The starting design was an antibody Fv modelled against a MerR family transcriptional regulator from Chromatiaceae, possibly just one domain of that protein. All the structures were computed, and each change in binding described here was a prediction rather than a measurement.

Target: MPESFTNDALVTQPQLKRITGNVSDMTIWRWRRAGLLPEPTNIRGRNYWRARDVHAVLNRLMAQGAMAA

Starting design: VH: QVQLLESGGKLVKPGGSLRLSCAASGFTIGNYLMIWIRQAPGKGLEWISYISGYTDLTIYADSLMGRFTISRDNAKNSLYLQMNSLRTEDTAVYYCAREKVQLFNPFGVLFTADHWGQGTLVTVSS VL: DIVMTQSPLSLPVTPGEPASISCRSSQSLLLSGGGNLLEWYLQKPGQSPQLLIYLGSKRFSGVPDRFSGSGSGTDFTLKISRVEAEDAGVYYCMQDLSPEPTFGGGTKVEIK

Backbone model:
């Protein structure tokens, strides 16, 4: 069952920040540095991720938060 | 047990090139962020570069950009620093180190250099 | 670049007495959402550096409890409650907030 169409939607860096609760650009950079978030596709100076990569980040962070609680 | 061993440091003339190696054991280098740090004789520590284990993302100190290149070989579990256009101020002990990555809150990522090699001396002199 | 300034440059200490080392950053090291991204390293004579403190105040595994870190934002302190001979060496603070980490200039602790 392909969900790749929905999961291939492009997410901009401002959208990613909003989805994650208004994290800073430095937090996004630290996720990239850690390999938790893949490198974006840069188009005319703007960073884009596929929605499925954003969902994977959210799932990992939620799992870590639940373990720490 | 985790070990890091730098090699390749030697005397070179200004303008020369040199490649340093860092052999890792006790862990898989591709699963970590690896860094180079140097220390000139009698001076403090200076960060040089890192490479991400997951994405090959590389960052360099602004003062060194264009002359040094960090890389790794996952099959050999080794980290490298290619140094070109060497200058006398590049004379230093060069350390490789491993950074542990962990979350300290749901969104915050921490990097700690938890293991360091013994260092290899590079001398740049006429 | 974030500039890290340590004081004093040299600190002679009698064994058994306390020591205090200051580190100041040119910018706040408090990451959005919490956490001061400051670390302390010790380089003993003839050795490579070793991690002592992370997140400004947390001791790394195996570090004795006589070492404590405090401070927030731009001002940080490393304290040794009772200095031992093995504590001699150069102490470095380091910020890891920005993409280019930077070290303080170091504080040499000497045992008298």
């Amino acid at each position: 069952m392909p969900e790749s169409f929905t999961n291939d939607a492009l997410v901009t860096q401002p959208q990613l920040k909003r989805i994650t609760g208004n994290v800073s650009d430095m937090t996004i950079w630290r996720w990239r540095r850690a390999g938790l978030l893949p490198e974006p596709t840069n188009i005319r100076g703007r960073n884009y991720w596929r929605a499925r990569d954003v969902h994977a980040v959210l799932n990992r962070l939620m799992a870590q938060g639940a373990m720490a609680a | 047990q985790v070990q890091l061993l730098e090699s390749g440091g030697k005397l070179v003339k200004p303008g020369g090139s040199l490649r340093l190696s860092c052999a890792a054991s006790g862990f898989t280098i591709g699963n970590y962020l690896m860094i180079w740090i140097r220390q000139a004789p009698g001076k403090g520590l200076e960060w040089i570069s890192y490479i991400s284990g997951y994405t090959d993302l590389t960052i360099y100190a602004d003062s060194l950009m264009g002359r040094f290149t960090i890389s790794r070989d996952n099959a050999k579990n080794s980290l490298y620093l290619q140094m070109n256009s060497l200058r006398t101020e590049d004379t230093a002990v060069y350390y490789c180190a491993r950074e542990k990555v962990q979350l300290f809150n749901p969104f915050g990522v921490l990097f700690t250099a938890d293991h360091w090699g013994q260092g290899t001396l590079v001398t740049v002199s006429s | 670049d974030i500039v890290m300034t340590q004081s004093p440059l040299s600190l002679p200490v009698t064994p058994g007495e306390p020591a205090s080392i200051s580190c100041r950053s040119s910018q706040s090291l408090l990451l959005s959402g919490g956490g001061n991204l400051l670390e302390w390293y010790l380089q003993k004579p003839g050795q490579s550096p070793q991690l002592l403190i992370y997140l400004g105040s947390k001791r790394f595994s195996g570090v004795p409890d006589r070492f404590s870190g405090s401070g927030s934002g731009t001002d940080f302190t490393l304290k040794i409650s009772r200095v031992e001979a093995e504590d001699a060496g150069v102490y470095y603070c380091m910020q890891d907030l920005s993409p280019e980490p930077t070290f303080g200039g170091g504080t040499k602790v000497e045992i008298k």

Residues are numbered sequentially along each chain. HC and LC mark the binder's heavy and light chains, and unlabelled residues belong to the target.

The Fv sat mainly over the helical stretch from Met26 to Ala34. Arg33 lay against HC Leu33, Tyr50 and Phe111 and formed salt bridges with HC Glu99 and LC Asp96, which also paired with Arg30. HC Leu57 and Ile59 covered Trp29, while the light chain loops met Met26, Trp29 and Arg30. The long CDR-H3 reached further, placing HC Phe107 against Val23 and Trp31, and HC Leu103 against Leu61 and Gln64.

## Round 1: HC V101Y

HC Val101, in CDR-H3, only grazed Ala34. With tyrosine there, predicted binding was weaker than for the starting design. The variant could not be placed reliably, so its contacts were unknown, but a large ring may have been too much for the space beside Ala34.

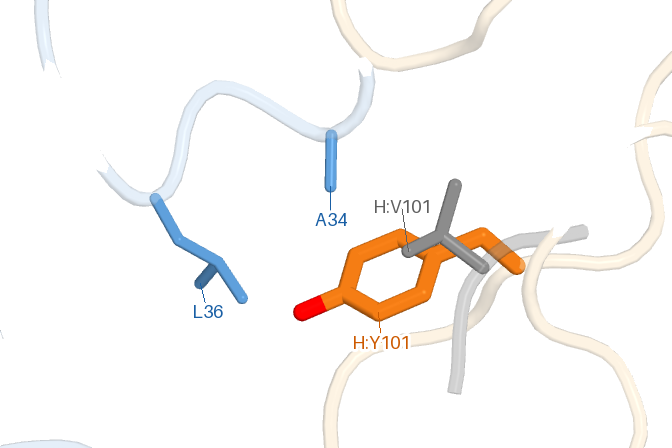
HC V101Y is laid onto the earlier pose near Ala34 and Leu36, with the old side chain gray, the new one orange and target residues blue. Here and below, any dashes link polar atoms that lie close in one sampled model; the text follows the consensus of the predictions, so the two can differ.

## Round 2: HC L33A + LC G35I + L37V + S98L

HC Leu33 had rested against Arg33 and LC Leu37 against Arg30, while LC Ser98 brushed Met26 and LC Gly35 made no lasting contact. The combination was predicted to impair binding. No dependable pose emerged. Shortening HC Leu33 may have removed support for Arg33, although any of the mutations could have contributed.

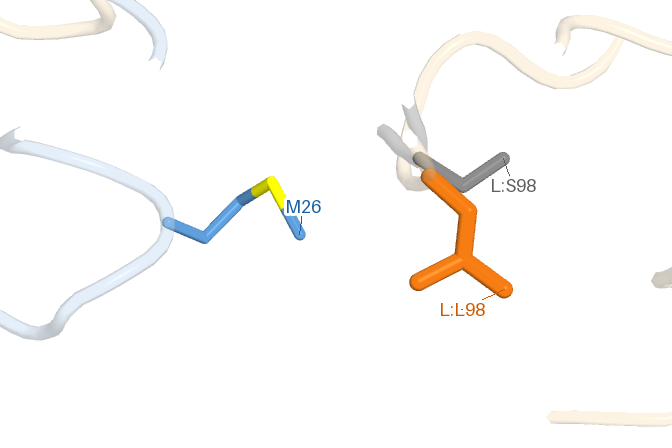
LC S98L is superimposed on the earlier pose beside Met26.

## Round 3: HC F104Y + LC L97G

HC Phe104 had no consistent contact with the target, and LC Leu97, in CDR-L3, lay against Met26. The modelled interaction got stronger, making this the running best. HC Tyr104 remained uninvolved, LC Gly97 hardly reached Met26, and LC Leu31 came away from Arg30. The contacts did not explain the gain, though glycine may have let the loop relax.

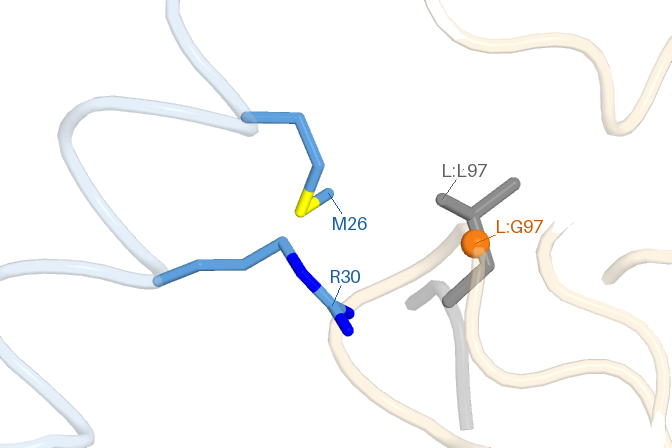
LC L97G is shown with Met26 and Arg30.

## Round 4: LC L37A + G97M

LC Leu37 lay along Arg30, and LC Gly97 just skimmed Met26. Predicted affinity fell relative to the running best. The pose was uncertain, and lost cover for Arg30 could not be separated from the return of bulk near Met26.

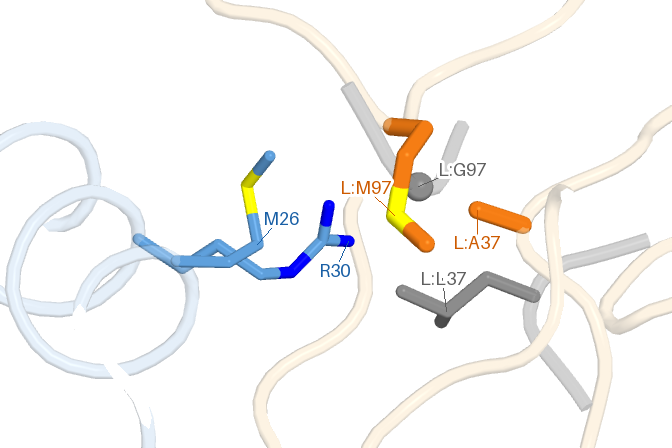
LC G97M and L37A are shown with Met26 and Arg30.

## Round 5: HC V101E + F107W + LC L37F

HC Val101 by now leaned on Ala34, and LC Leu37 on Arg30. HC Phe107 sat against Trp31 and Leu61, with a backbone hydrogen bond to Trp31. This variant was expected to be a much weaker binder. It had no trustworthy pose, but a charge beside nonpolar Ala34 and crowding by the larger rings were both plausible causes.

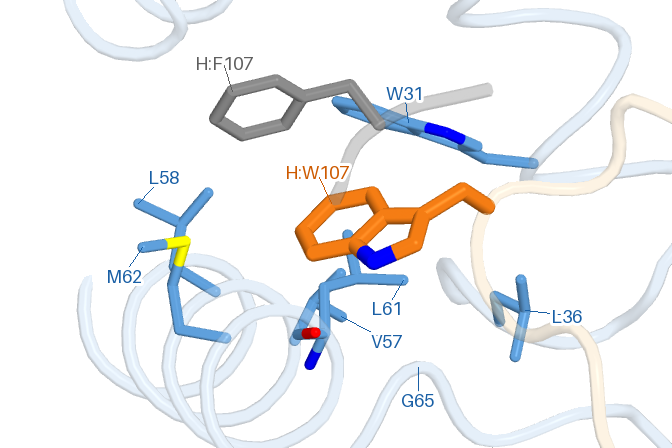
HC F107W is overlaid on the earlier pose among residues including Trp31, Leu36, Leu61 and Met62.

## Round 6: HC I59T + L103Y

HC Ile59, in CDR-H2, covered Trp29, while HC Leu103 at this stage only brushed Leu36. Predicted binding was essentially unchanged, and neither mutation was kept. HC Thr59 nearly lost Trp29, whereas HC Tyr103 settled against Gln64. Elsewhere, HC Val109 gained packing with Arg30 and HC Tyr54 left Gly35, so gains and losses may have cancelled.

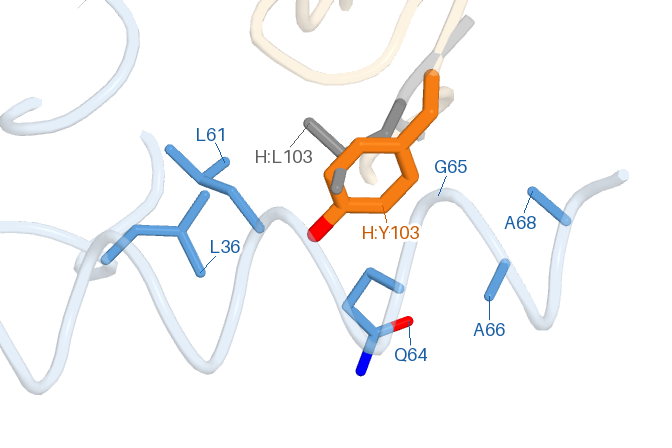
HC L103Y is shown with residues including Leu36, Leu61, Gln64 and Gly65.

## Round 7: LC P99K

LC Pro99, in CDR-L3, touched both Met26 and Trp29. Replacing it was predicted to improve binding, and the variant became the running best. LC Lys99 kept Trp29 and gave up Met26. A lysine can lay its methylenes along an indole and offer its charge to the ring face, and removing proline also frees the backbone. Either effect could have accounted for this isolated gain.

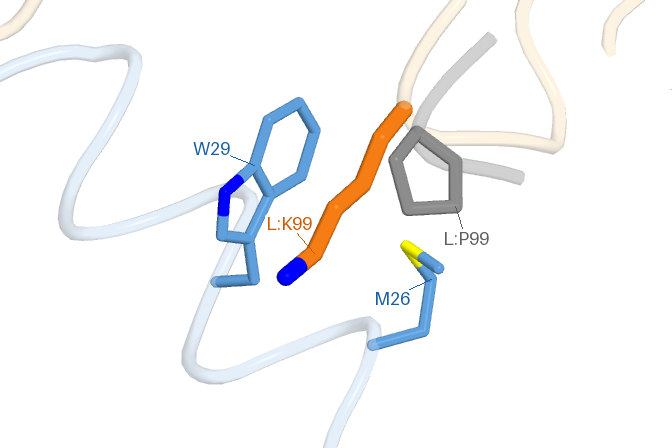
LC P99K is shown beside Met26 and Trp29.

## Round 8: HC E99V + N105P + LC L37V + S98T

HC Glu99 formed a salt bridge with Arg33, and HC Asn105 made no regular contact. LC Leu37 lay against Arg30, and LC Ser98 grazed Met26. Predicted affinity rose, and all four mutations entered the running best.

HC Val99 no longer engaged the target, but HC Pro105 met Gly65 and may have stiffened CDR-H3. LC Val37 only skimmed Arg30, which LC Leu31 took up again. LC Thr98 still grazed Met26, and HC Phe107 left Leu61. No single mutation could be credited, but the salt bridge was evidently dispensable here, perhaps because LC Asp96 also served Arg33.

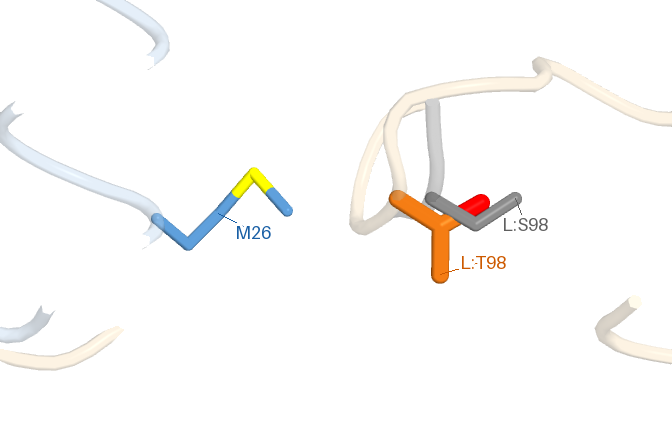
LC S98T is shown next to Met26.

## Round 9: HC L103I + LC G33K + G35L

HC Leu103 now nestled among Leu36, Arg60, Leu61 and Gln64, while neither CDR-L1 glycine held the target. Predicted binding was stronger, and this set was carried forward as the running best. HC Ile103 retained Leu61 and Gln64, HC Val101 closed on Ala34, and LC Lys33 and Leu35 formed no persistent contacts. A β-branched residue in CDR-H3 and fewer glycines in CDR-L1 may have steadied the loops, but the contacts offered no clear explanation.

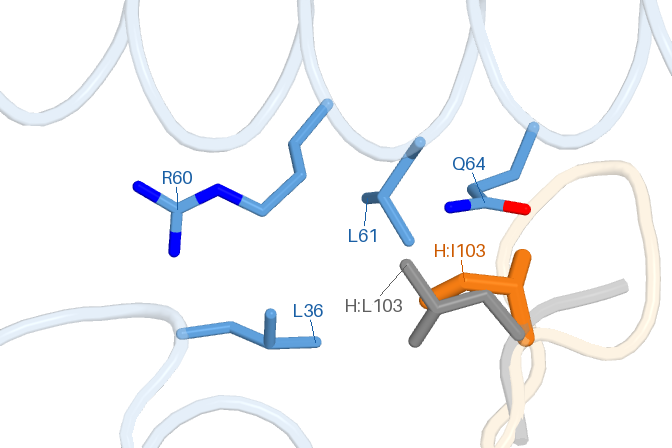
HC L103I is shown with Leu36, Arg60, Leu61 and Gln64.

## Round 10: HC G53R + V101G + LC L31Y + T98S

HC Gly53 lay just within reach of Gly35, and HC Val101 sat against Ala34. LC Leu31 covered Arg30, and LC Thr98 lightly touched Met26 and Arg33. The modelled interaction got much weaker.

HC Arg53 met Ala34 and hydrogen-bonded to its backbone, HC Val109 also reached Ala34, and LC Tyr31 hydrogen-bonded to Thr27 instead of covering Arg30. LC Ser98 still brushed Met26. However, HC Gly101 lost Ala34, HC Ile103 lost Leu61, HC Phe107 lost Thr20, and HC Ser52 gave up a hydrogen bond to the Arg33 backbone. The new polar contacts apparently could not repay a looser CDR-H3.

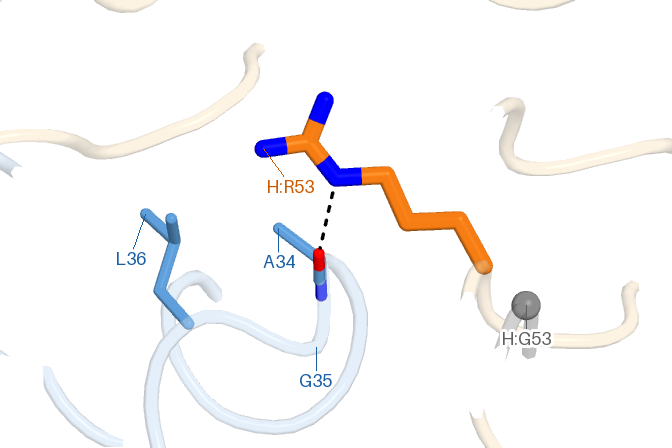
HC G53R is shown with Ala34, Gly35 and Leu36.

## Round 11: HC G53A + G108Q + L110Y

HC Gly53 grazed Gly35, HC Gly108 had no stable contact, and HC Leu110 brushed Arg30. Predicted affinity stayed about level, so the running best stood. HC Gln108 hydrogen-bonded to Thr27 and Arg30, and HC Val109 packed against Arg30, while HC Ala53 and Tyr110 made only glancing contacts. HC Ser52 traded its hydrogen bond to Arg33 for simple packing. The added bonds may have done little more than replace bonds to water.

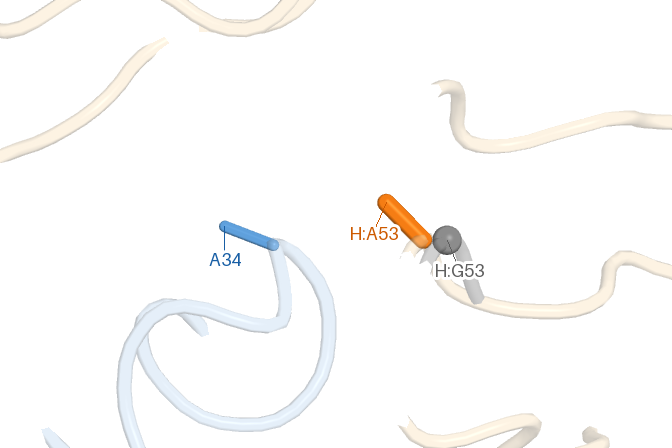
HC G53A is shown beside Ala34.

## Round 12: HC I103V + P106M + F107N

HC Ile103 lay against Leu61 and Gln64, and HC Pro106 skimmed Leu61. HC Phe107 contacted Thr20, Val23 and Trp31. The variant was expected to be a weaker binder. HC Val103 kept its partners, HC Met106 only brushed Val23, and HC Pro105 left Gly65. HC Asn107 preserved the backbone bond to Trp31, touched Trp31 and Leu61, and added a bond to the Thr20 backbone. A small amide probably suited this largely nonpolar patch less well than a phenyl ring, though losing the proline could also have mattered.

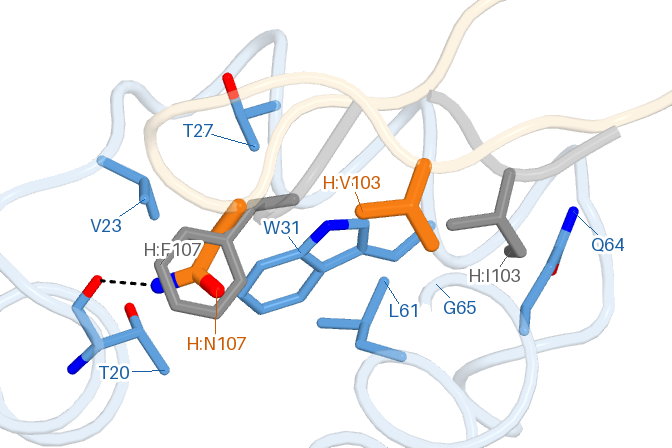
HC F107N and I103V are shown with residues including Thr20, Val23, Trp31, Leu61 and Gln64.

## Round 13: HC Y50R + L57D + F107L + LC V37A

HC Tyr50 flanked Arg33, and HC Leu57 lay across Trp29, Arg32 and Glu39. HC Phe107 occupied its patch by Trp31, and LC Val37 grazed Arg30. Predicted affinity fell sharply. No reliable pose was found, but the set would have put arginine beside Arg33 and aspartate near Glu39 while removing aromatic surface, any of which could have hurt.

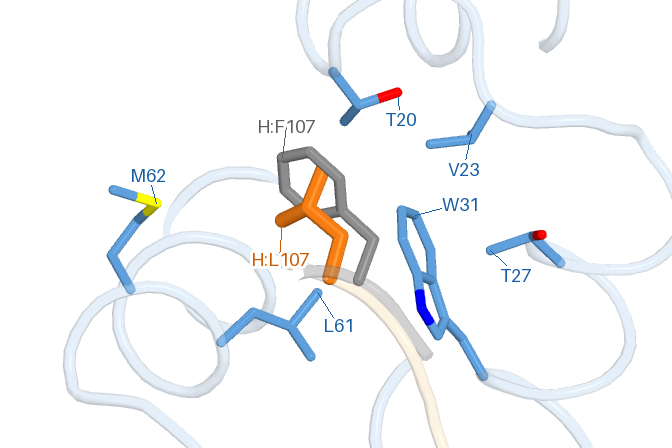
HC F107L is shown with residues including Thr20, Val23, Trp31 and Leu61.

## Round 14: HC G53A + L110Y

HC Gly53 and Leu110 made only marginal contact, with Gly35 and Arg30 respectively. The modelled interaction was about as strong as that of the running best, which was retained. Both new side chains stayed peripheral. HC Ile103 gained Gly65 and HC Val109 gained packing with Arg30, while HC Ser52 again swapped its hydrogen bond for packing. Comparison with round 11 suggested that HC Gln108 had added little.

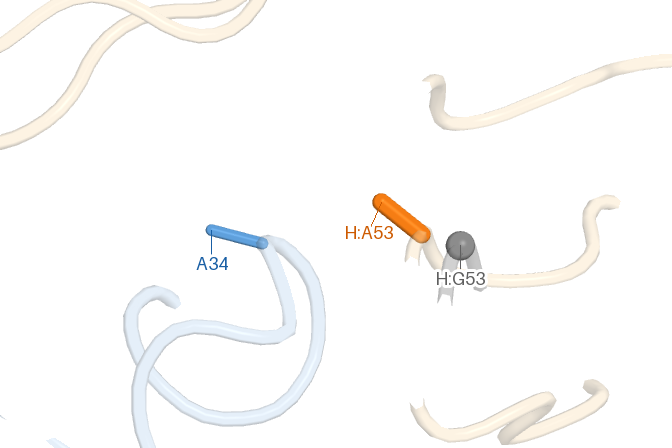
HC G53A, from the double mutant, is shown near Ala34.

## Round 15: HC G53A

Here HC Gly53, at the edge of Gly35, was changed alone. Predicted binding hardly moved, and the mutation was not kept. The new methyl brushed Arg33, Ala34 and Gly35, and HC Ser52 once more exchanged its hydrogen bond for packing. Alanine was therefore enough to cause that apparently even trade.

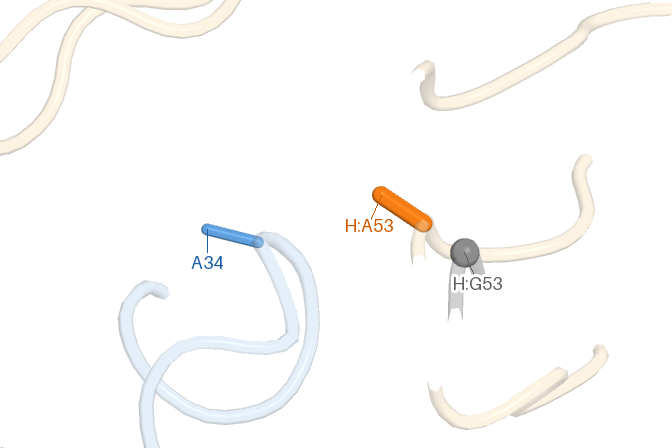
HC G53A, as a single mutation, is shown with Ala34.

## What the target favored

The best design overall came from round 9 and carried HC E99V + L103I + F104Y + N105P and LC G33K + G35L + L37V + L97G + S98T + P99K. It was predicted to bind far more strongly than the starting design, with moderate confidence in its modelled interface.

Final design: VH: QVQLLESGGKLVKPGGSLRLSCAASGFTIGNYLMIWIRQAPGKGLEWISYISGYTDLTIYADSLMGRFTISRDNAKNSLYLQMNSLRTEDTAVYYCARVKVQIYPPFGVLFTADHWGQGTLVTVSS VL: DIVMTQSPLSLPVTPGEPASISCRSSQSLLLSKGLNVLEWYLQKPGQSPQLLIYLGSKRFSGVPDRFSGSGSGTDFTLKISRVEAEDAGVYYCMQDGTKEPTFGGGTKVEIK

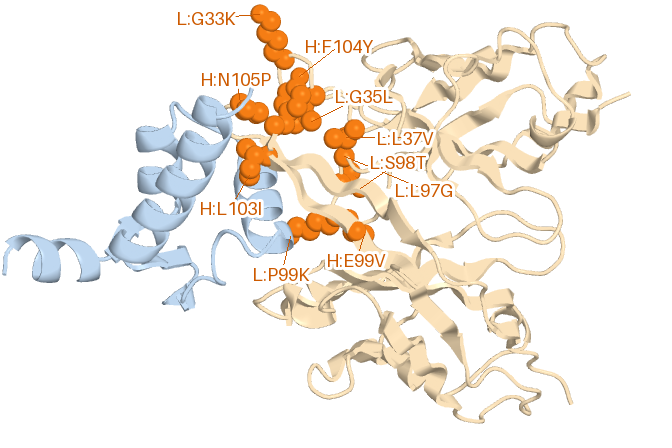
The whole final complex is shown with the target pale blue, the binder pale orange and the side chains that differ from the start as orange spheres.

The predictions favored surrounding Arg30 and Arg33 with nonpolar and aromatic side chains, namely HC Leu33, Tyr50 and Phe111 and LC Leu31. LC Asp96 supplied the countercharge, and HC Ser52 and the HC Val109 backbone added hydrogen bonds. Trp29 was well served by aliphatic residues at HC 57 and 59 and by lysine at LC 99, the only gain traced to a single mutation. Along CDR-H3, the preferred arrangement had valine at HC 101 against Ala34, isoleucine at HC 103 against Leu61 and Gln64, proline at HC 105 against Gly65, and phenylalanine at HC 107 against Thr20, Val23 and Trp31.

The predictions argued against tyrosine at HC 101. Less certainly, because the mutations came in groups, they disfavored glycine or glutamate there, any tested replacement of HC Phe107, bulk at LC 97, and like charges facing Arg33 or Glu39. Extra hydrogen bonds brought no evident predicted benefit, and the models gave no reason to trade nonpolar packing for them.